Nanobody design against a glycoside hydrolase family 104 protein

A target glutamate lay against the nanobody's CDR3 loop, hydrogen bonding to its backbone and touching a phenylalanine beside that bond. The target was a glycoside hydrolase family 104 protein from Hyphomicrobiales.

Target sequence: MDKTVPAGAAILLDFIGDIEAPRGYDVIYGNNQNKLPIPITNMTIGKLIDAQASFTKRFKSSASGRYQFMRATLQDLSRELGLRGTQVFDANLQDRLAFYLLKRRGYDDYVSGKISRAEFGKRLAQEWASLPVLAAVKGAHRDLKRGQSYYAGDPLNKSLVSPEKVEAVLDRVKTAPSGVTSMPVGVPVPQSSTSFWASVFAAIAAFFGGGK

Starting nanobody: QVQLQESGGGLVQAGGSLRLSCTTSGFTLSGSSMSWFRQAPGEEREFVGEIWWSGSSTRYADSVKGRFTISRDNAKNTFYLQMNSLKTEDTAVYYCARRPAMFYDGDSPLYYDPWGQGTQVTVSS

This is the structural model for those sequences.
Amino acid sequence: MDKTVPAGAAILLDFIGDIEAPRGYDVIYGNNQNKLPIPITNMTIGKLIDAQASFTKRFKSSASGRYQFMRATLQDLSRELGLRGTQVFDANLQDRLAFYLLKRRGYDDYVSGKISRAEFGKRLAQEWASLPVLAAVKGAHRDLKRGQSYYAGDPLNKSLVSPEKVEAVLDRVKTAPSGVTSMPVGVPVPQSSTSFWASVFAAIAAFFGGGK
Amino acid sequence: QVQLQESGGGLVQAGGSLRLSCTTSGFTLSGSSMSWFRQAPGEEREFVGEIWWSGSSTRYADSVKGRFTISRDNAKNTFYLQMNSLKTEDTAVYYCARRPAMFYDGDSPLYYDPWGQGTQVTVSS
């Protein structure tokens, strides 16, 4: 887990990553990572996006990494965050991109109490189809009951985890210490992560209408 | 709740232009990826184009690229489709839709929620 990701977000991302790609950061859709010339964590993000153009045809999906980033998602994140195509798609970058998606879905509003656990859970289920809705809601195609996938429209769109397990994780996220890190004492924050979070802040400001 | 309402459809001659509007409520438009779809009689819904939630990126179906332009006005909570050089093949009901997730590729209607009620566009020869 990247050391610049807050402790609460780390708990949530580890939970999502264990569901989406339990074999780790080099996983591509269908466990086809052994068919690649190099691991995706050794590719630059530009090289990965180019390779992903073939993954949908070869493997049925472009989903790549611990959080199963689609090609269109990585293209959009690269444009929004000003990512250089030469940046390596390592574990740390994957974690930071996934945390940006959590912030986009209201992570800060959840931990501050501005949105409910059920509302944040719904927003997570909108990002990751493997996560269930936590209460009855209108889904993408039909009215949904607690425990269903947001994209339930056929039997293949199933959640992979109980709503009770998601709720327990979200409660741990909300009570997590904001100042706790997994890093050894005295290790400096990498300069590249500082530049990344500046880009995230600019993107979030634009998302909320930024003002000028 | 989240609502979308299309307007601006009608009858137009081939080679003409039309501007569709999608008025939004119940969410922040500047924070949402928004798409246009269309459906001709007896056909499945077809992706037309999308604007990314930042407003800086757009993409279009090959059949409309260069003729159609997507824009938005965050102050008016309104999302637009400018259609130029219209062809009879563009005759359809046009829908606006919100894309909730960024991790699904492509143009499948399965990944959009909510949808507007649609507006009819008829292109006469």
């Amino acid at each position: 887990m990247d050391k610049t990701v807050p402790a609460g977000a780390a708990i949530l991302l580890d939970f999502i990553g264990d569901i989406e790609a339990p074999r780790g950061y080099d996983v591509i859709y269908g466990n086809n990572q052994n068919k690649l010339p190099i691991p995706i964590t050794n590719m630059t993000i530009g090289k990965l996006i180019d390779a992903q153009a073939s993954f949908t045809k070869r493997f049925k999906s472009s989903a790549s990494g611990r959080y199963q980033f689609m090609r269109a998602t990585l293209q959009d994140l690269s444009r929004e965050l000003g990512l250089r195509g030469t940046q390596v798609f390592d574990a740390n970058l994957q974690d930071r991109l996934a945390f940006y998606l959590l912030k986009r879905r209201g992570y800060d509003d959840y931990v501050s109490g501005k949105i409910s656990r059920a509302e944040f859970g719904k927003r997570l289920a909108q990002e990751w189809a493997s996560l269930p809705v936590l209460a009855a809601v209108k889904g993408a195609h039909r009215d949904l009951k607690r425990g269903q996938s947001y994209y339930a429209g056929d039997p293949l769109n199933k959640s992979l985890v109980s709503p009770e397990k998601v709720e327990a994780v979200l409660d741990r996220v909300k009570t997590a210490p904001s100042g706790v890190t997994s890093m050894p004492v005295g290790v400096p924050v990498p300069q590249s992560s500082t530049s990344f979070w500046a880009s995230v802040f600019a993107a979030i400001a634009a998302f909320f209408g930024g003002g000028k | 709740q989240v609502q979308l309402q299309e307007s601006g459809g009608g009858l137009v001659q081939a080679g003409g232009s039309l501007r569709l509007s999608c008025t939004t409520s119940g969410f922040t438009l500047s924070g949402s990826s928004m798409s246009w779809f269309r459906q001709a009689p007896g056909e499945e819904r077809e992706f037309v184009g999308e604007i990314w939630w930042s407003g800086s990126s757009t993409r279009y179906a090959d059949s409309v690229k260069g003729r159609f332009t997507i824009s938005r006005d965050n102050a008016k909570n309104t999302f637009y489709l400018q259609m130029n050089s219209l062809k009879t093949e563009d005759t359809a009901v046009y829908y606006c839709a919100r894309r909730p997730a960024m991790f699904y590729d492509g143009d499948s209607p399965l990944y959009y929620d909510p949808w507007g009620q649609g507006t009819q566009v008829t292109v006469s020869s």

That glutamate was E127, and its binder partners were M102 and F103 (numbering is sequential along each chain). Nearby, CDR2 met target D76, R79 and E80. All structures and effects on binding were computed rather than measured. Each step edited the parent, meaning the best design so far.

1. The predicted binding call for W53G+P100W was a loss. Binder W53 had packed against target E80 and F207, while P100 had touched target Q126 and made a backbone hydrogen bond to R105. The variant could not be placed reliably. Removing one large ring or adding another might have been responsible, and neither edit was kept.

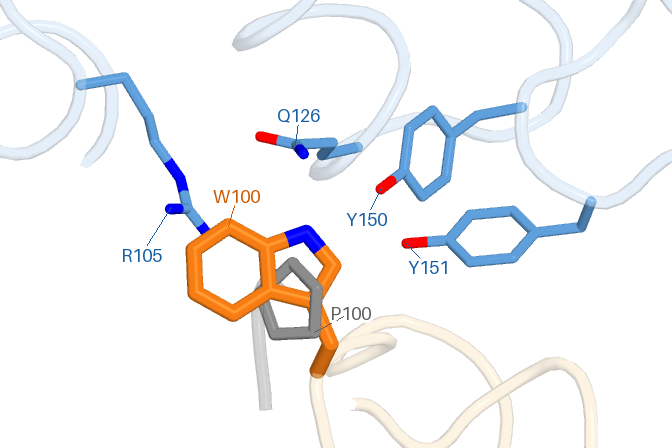
P100W beside target R105, Q126, Y150 and Y151, with the old side chain gray, the new one orange and target residues blue. Dashes in these pictures mark polar contacts in a single prediction; the description keeps to bonds found in a majority of the models.

2. In modelled binding, G31V+S54D was a setback from the parent. G31 in CDR1 had grazed target R104 and F207, and S54 in CDR2 had hydrogen bonded to target E80. No dependable pose emerged. An aspartate facing that glutamate plausibly caused repulsion, although the valine could also have contributed.

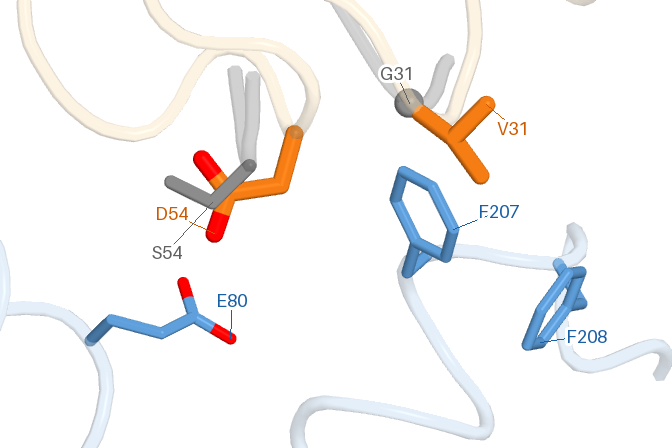
G31V+S54D laid onto the parent's pose, near target E80, F207 and F208.

3. For G31W, the computed verdict was neutral for binding. Tryptophan turned glycine's faint contact with target R104 and F207 into packing. There was evidently room for a large ring, but the added contact brought no clear benefit, so glycine stayed.

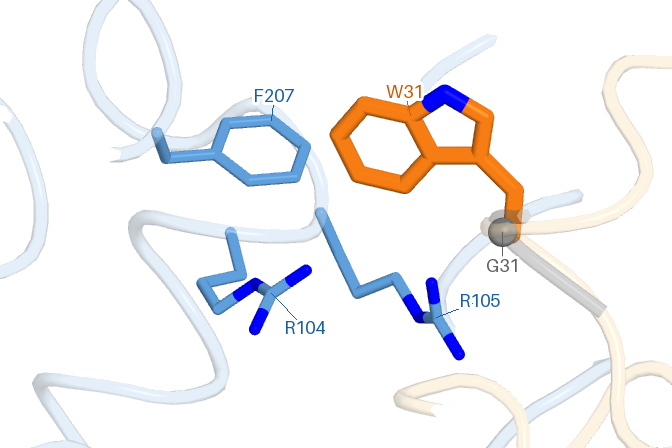
G31W with target R104, R105 and F207, the old binder laid onto the new pose.

4. The prediction for S30Q placed it level with the parent. Serine and the longer glutamine both only brushed target F207, suggesting that this CDR1 side chain contributed little. The parent was unchanged.

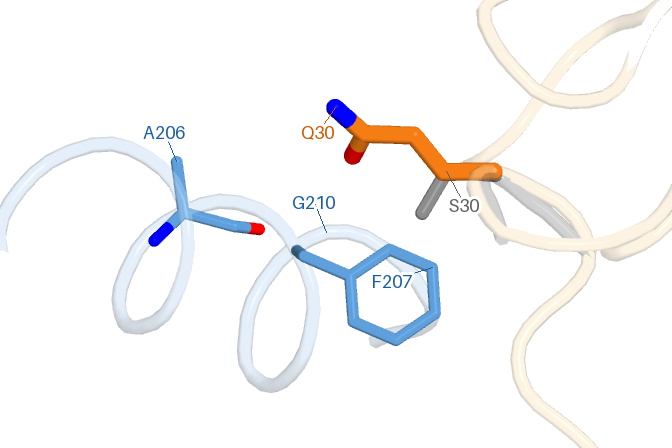
S30Q with target A206, F207 and G210, the old binder laid onto the new pose.

5. With F103R in place, the binder was predicted to underperform the parent. The phenylalanine had rested against target E127 and W128, whereas the arginine variant found no convincing placement. Despite the nearby acid, this spot seemed to prefer an aromatic ring to a positive charge, and F103 stayed.

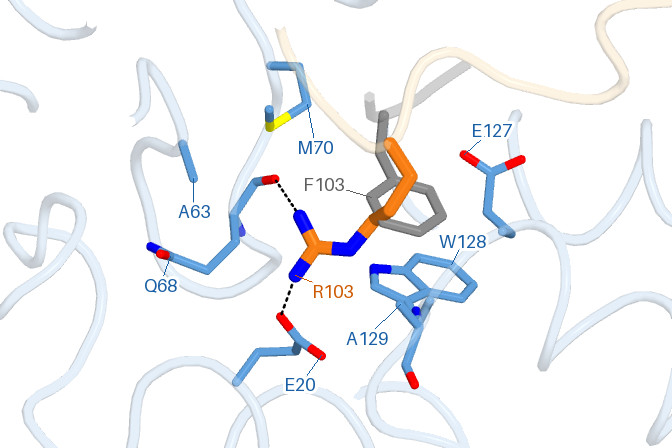
F103R among target E20, Q68, M70, E127 and W128.

6. With R99W, the binder was expected to hold the target less tightly. R99 in CDR3 had only skimmed target D76, and the variant's pose was uncertain. So slight a contact explained little, though lost charge attraction or added bulk may have mattered. Arginine was retained.

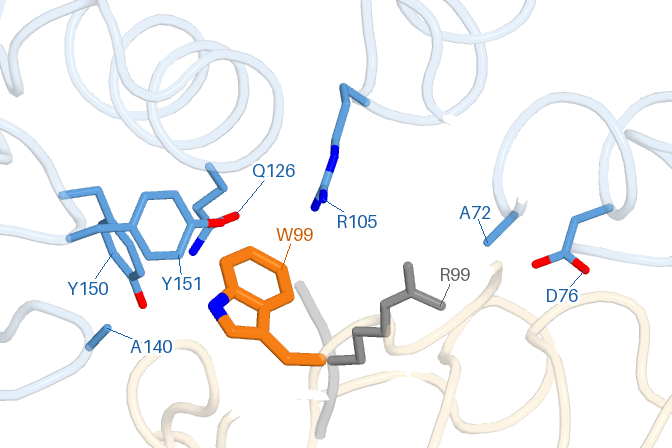
R99W laid onto the parent's pose, near target D76, R105, Y150 and Y151.

7. The computed call for P100H was a loss in binding. Proline's contacts with target R105 and Q126 gave way to an unresolved pose. As with the tryptophan in step 1, an aromatic ring may have fitted this part of CDR3 poorly. The edit was dropped.

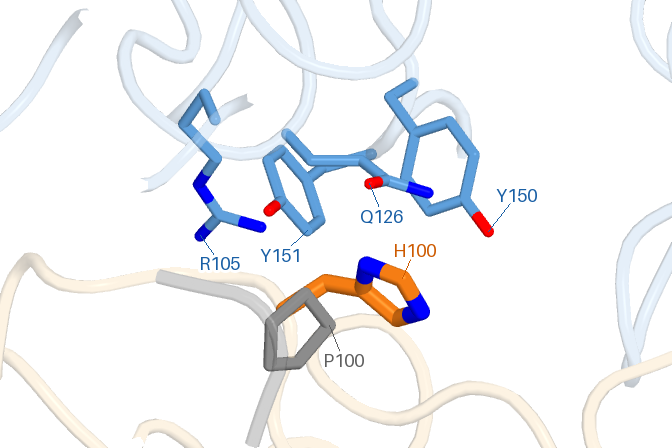
P100H beside target R105, Q126, Y150 and Y151.

8. In predicted binding, S32Y was an improvement over the parent. The serine had made no lasting target contact, but tyrosine packed against target R105, a pairing that suits arginine's flat, charged end. The backbones of binder S30 and G31 gained hydrogen bonds to target R104 and R105 respectively, and binder S56 gained one to target R79. Although M102 lost its packing on target R104, the ring apparently helped seat CDR1. This design became the parent.

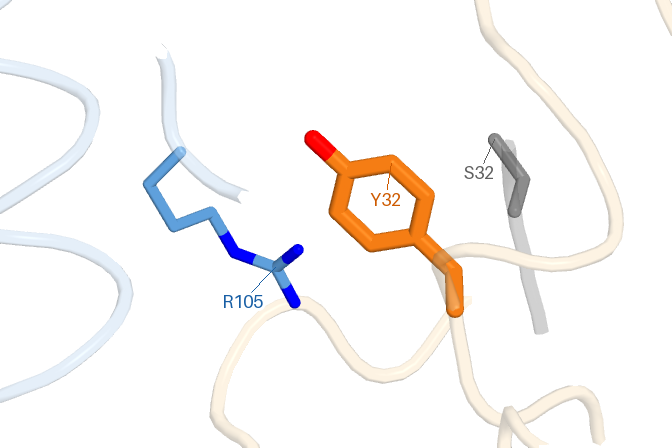
S32Y beside target R105.

9. Y104R was judged neutral for modelled binding. The binder's tyrosine had scarcely reached target M70, while arginine hydrogen bonded to target N157. Contacts with target R79, D76 and E127 were lost elsewhere, perhaps cancelling that gain. The edit was not carried forward.

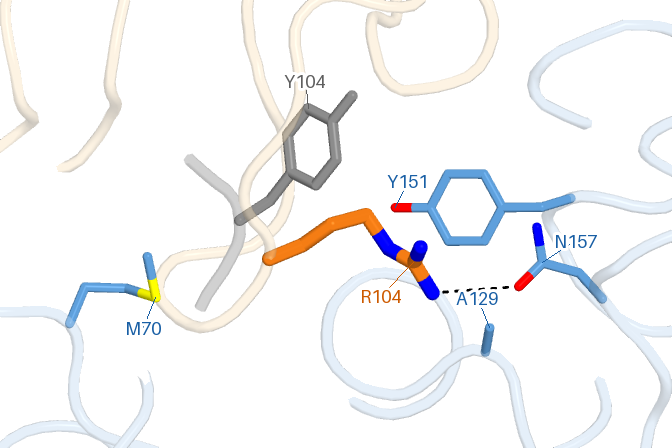
Y104R near target M70, A129, Y151 and N157.

10. The calculation put M102F+Y111F about even with the parent. F102 preserved the backbone bonds to target T73 and E127 and added packing on target R104. F111, lacking a hydroxyl, gave up the bond to target N157 and traded target Y151 for M70. The pose shifted, with CDR2 gaining contacts to target E80 and S30 losing its backbone bond. Gains and losses may have balanced, and the parent stood.

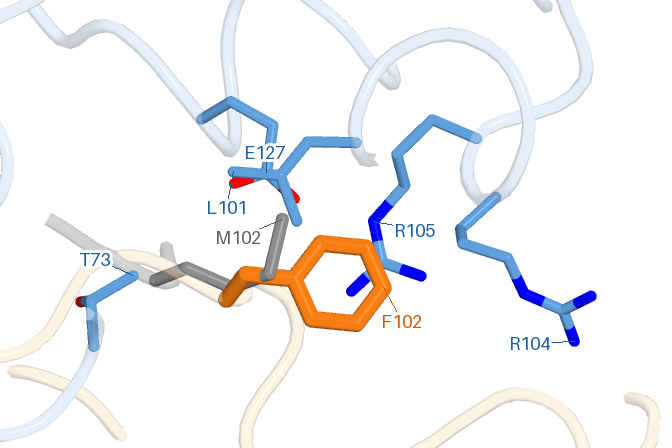
M102F among target T73, L101, R104, R105 and E127.

11. With A101S in place, the binder was predicted to outbind the parent. Alanine had simply rested on target E127. Serine kept that contact and added hydrogen bonds to the E127 side chain and the backbones of target Q126 and E127, so a small hydroxyl seemed well suited to this polar niche. As the pose moved, binder Y32 also bonded to Q126. The new parent carried S32Y+A101S.

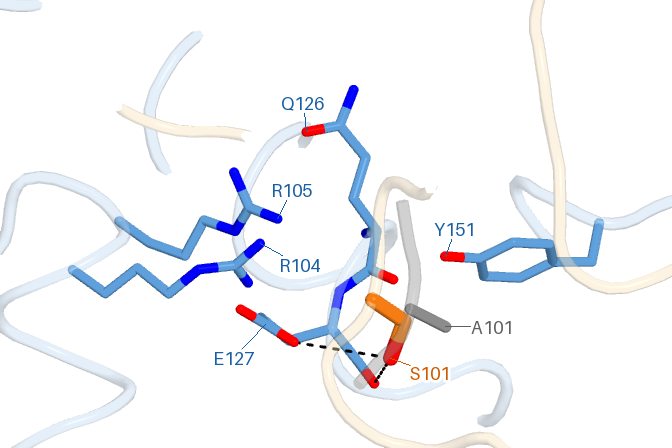
A101S near target R105, Q126, E127 and Y151.

12. With S101H, the binder was expected to bind far less tightly. Histidine packed against target E127 and Y151 but made none of serine's hydrogen bonds, and binder R98 lost its bond to target Y150. The ring was probably too large to reproduce serine's geometry, and serine stayed.

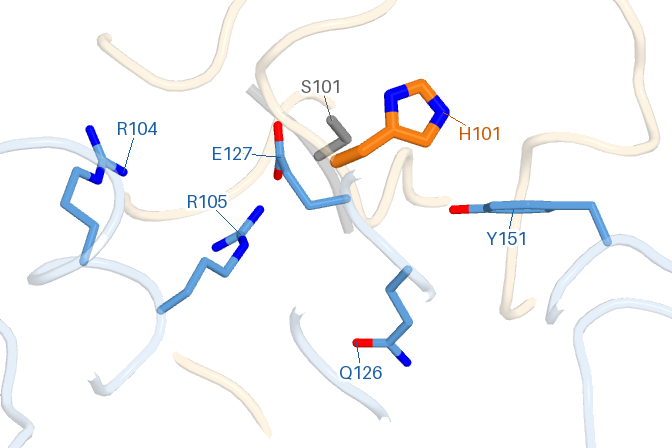
S101H near target R105, Q126, E127 and Y151.

13. The predicted call for S101F was a large loss. Phenylalanine had no hydroxyl to offer target Q126 and E127, and no trustworthy pose was found. This rejected edit reinforced the inference that binder position 101 favored a small side chain.

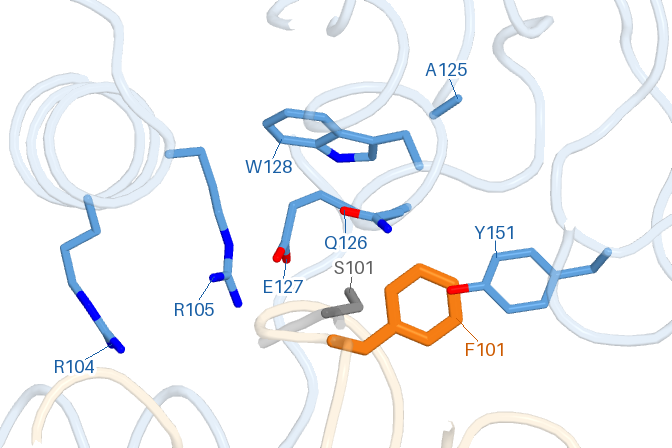
S101F among target A125, Q126, E127, W128 and Y151.

14. In computed binding, D113S fell behind the parent. The CDR3 aspartate had hydrogen bonded to target Y150, whereas serine only packed against target A140. The binder shifted, and its R99 lost a salt bridge to target D76. The carboxylate may have helped hold the loop in place, and it was retained.

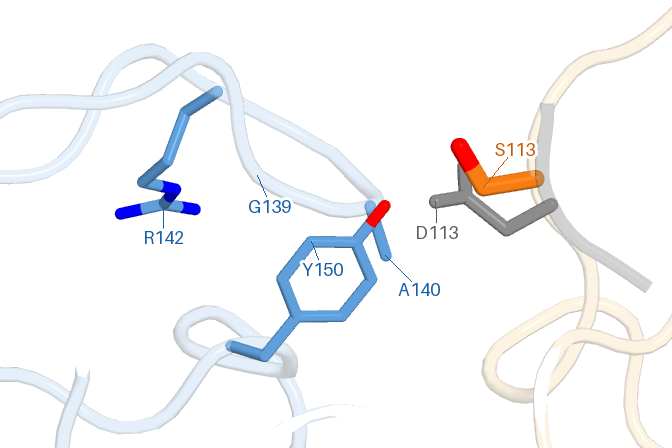
D113S near target G139, A140, R142 and Y150.

15. For D105P+D113E, the modelled verdict was strongly destabilizing for binding. Proline still touched target M70 but lost aspartate's hydrogen bonds to target T56 and S62. E113 preserved the bond to target Y150, while the pose shifted and Y32 lost its bond to target Q126. Proline's rigidity and lack of polar groups offered one explanation, but neither edit was tested alone. Both were discarded.

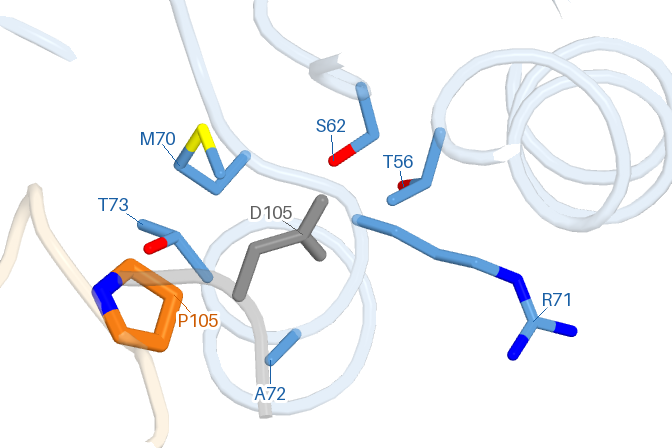
D105P near target T56, S62 and M70.

16. The prediction for P100L+M102H placed it above the parent. Leucine kept contact with target Q126, exchanged target Y151 for Y150, and lost proline's backbone bond to target R105. Histidine kept the backbone bonds to target T73 and E127 and replaced methionine's packing with hydrogen bonds to target R105 and E127, consistent with a ring that can both donate and accept. In the shifted pose, binder Y104 engaged target A129, though Y32, R98 and R99 lost polar contacts. The edits were kept together, their separate contributions unknown.

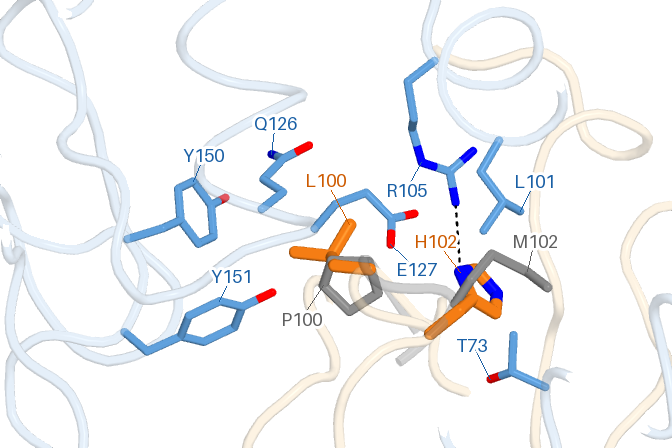
P100L+M102H among target T73, R105, Q126, E127 and Y150.

The best design carried S32Y+P100L+A101S+M102H. Its predicted binding was far better than the starting nanobody's, and its interface was modelled with moderate confidence.

Final sequence: QVQLQESGGGLVQAGGSLRLSCTTSGFTLSGYSMSWFRQAPGEEREFVGEIWWSGSSTRYADSVKGRFTISRDNAKNTFYLQMNSLKTEDTAVYYCARRLSHFYDGDSPLYYDPWGQGTQVTVSS

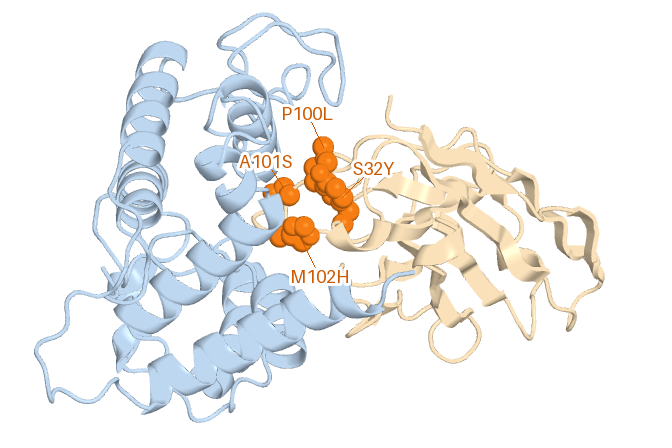
The whole final complex, with the target pale blue, the binder pale orange and side chains that differ from the start as orange spheres.

Overall, the predictions favored a CDR3 that met target E127 with hydrogen bonds and aromatic packing. On the binder, that meant a small hydroxyl at 101, phenylalanine at 103, and histidine at 102 together with leucine at 100. They also favored tyrosine at 32 against target R105 and aspartate at 113, which finally paired with target K138 and Y150. Binder W52 and W53 engaged target E80, while L110 and Y111 met target H141 and Y151.

The predictions disfavored rings at binder position 101 especially, along with histidine at 100, tryptophan at 99, arginine at 103 and serine at 113. Removing W53, placing an acid at 54 and putting proline at 105 were suspect only as parts of paired edits. Extra contact alone, as with tryptophan at 31 or arginine at 104, was not enough to improve predicted binding.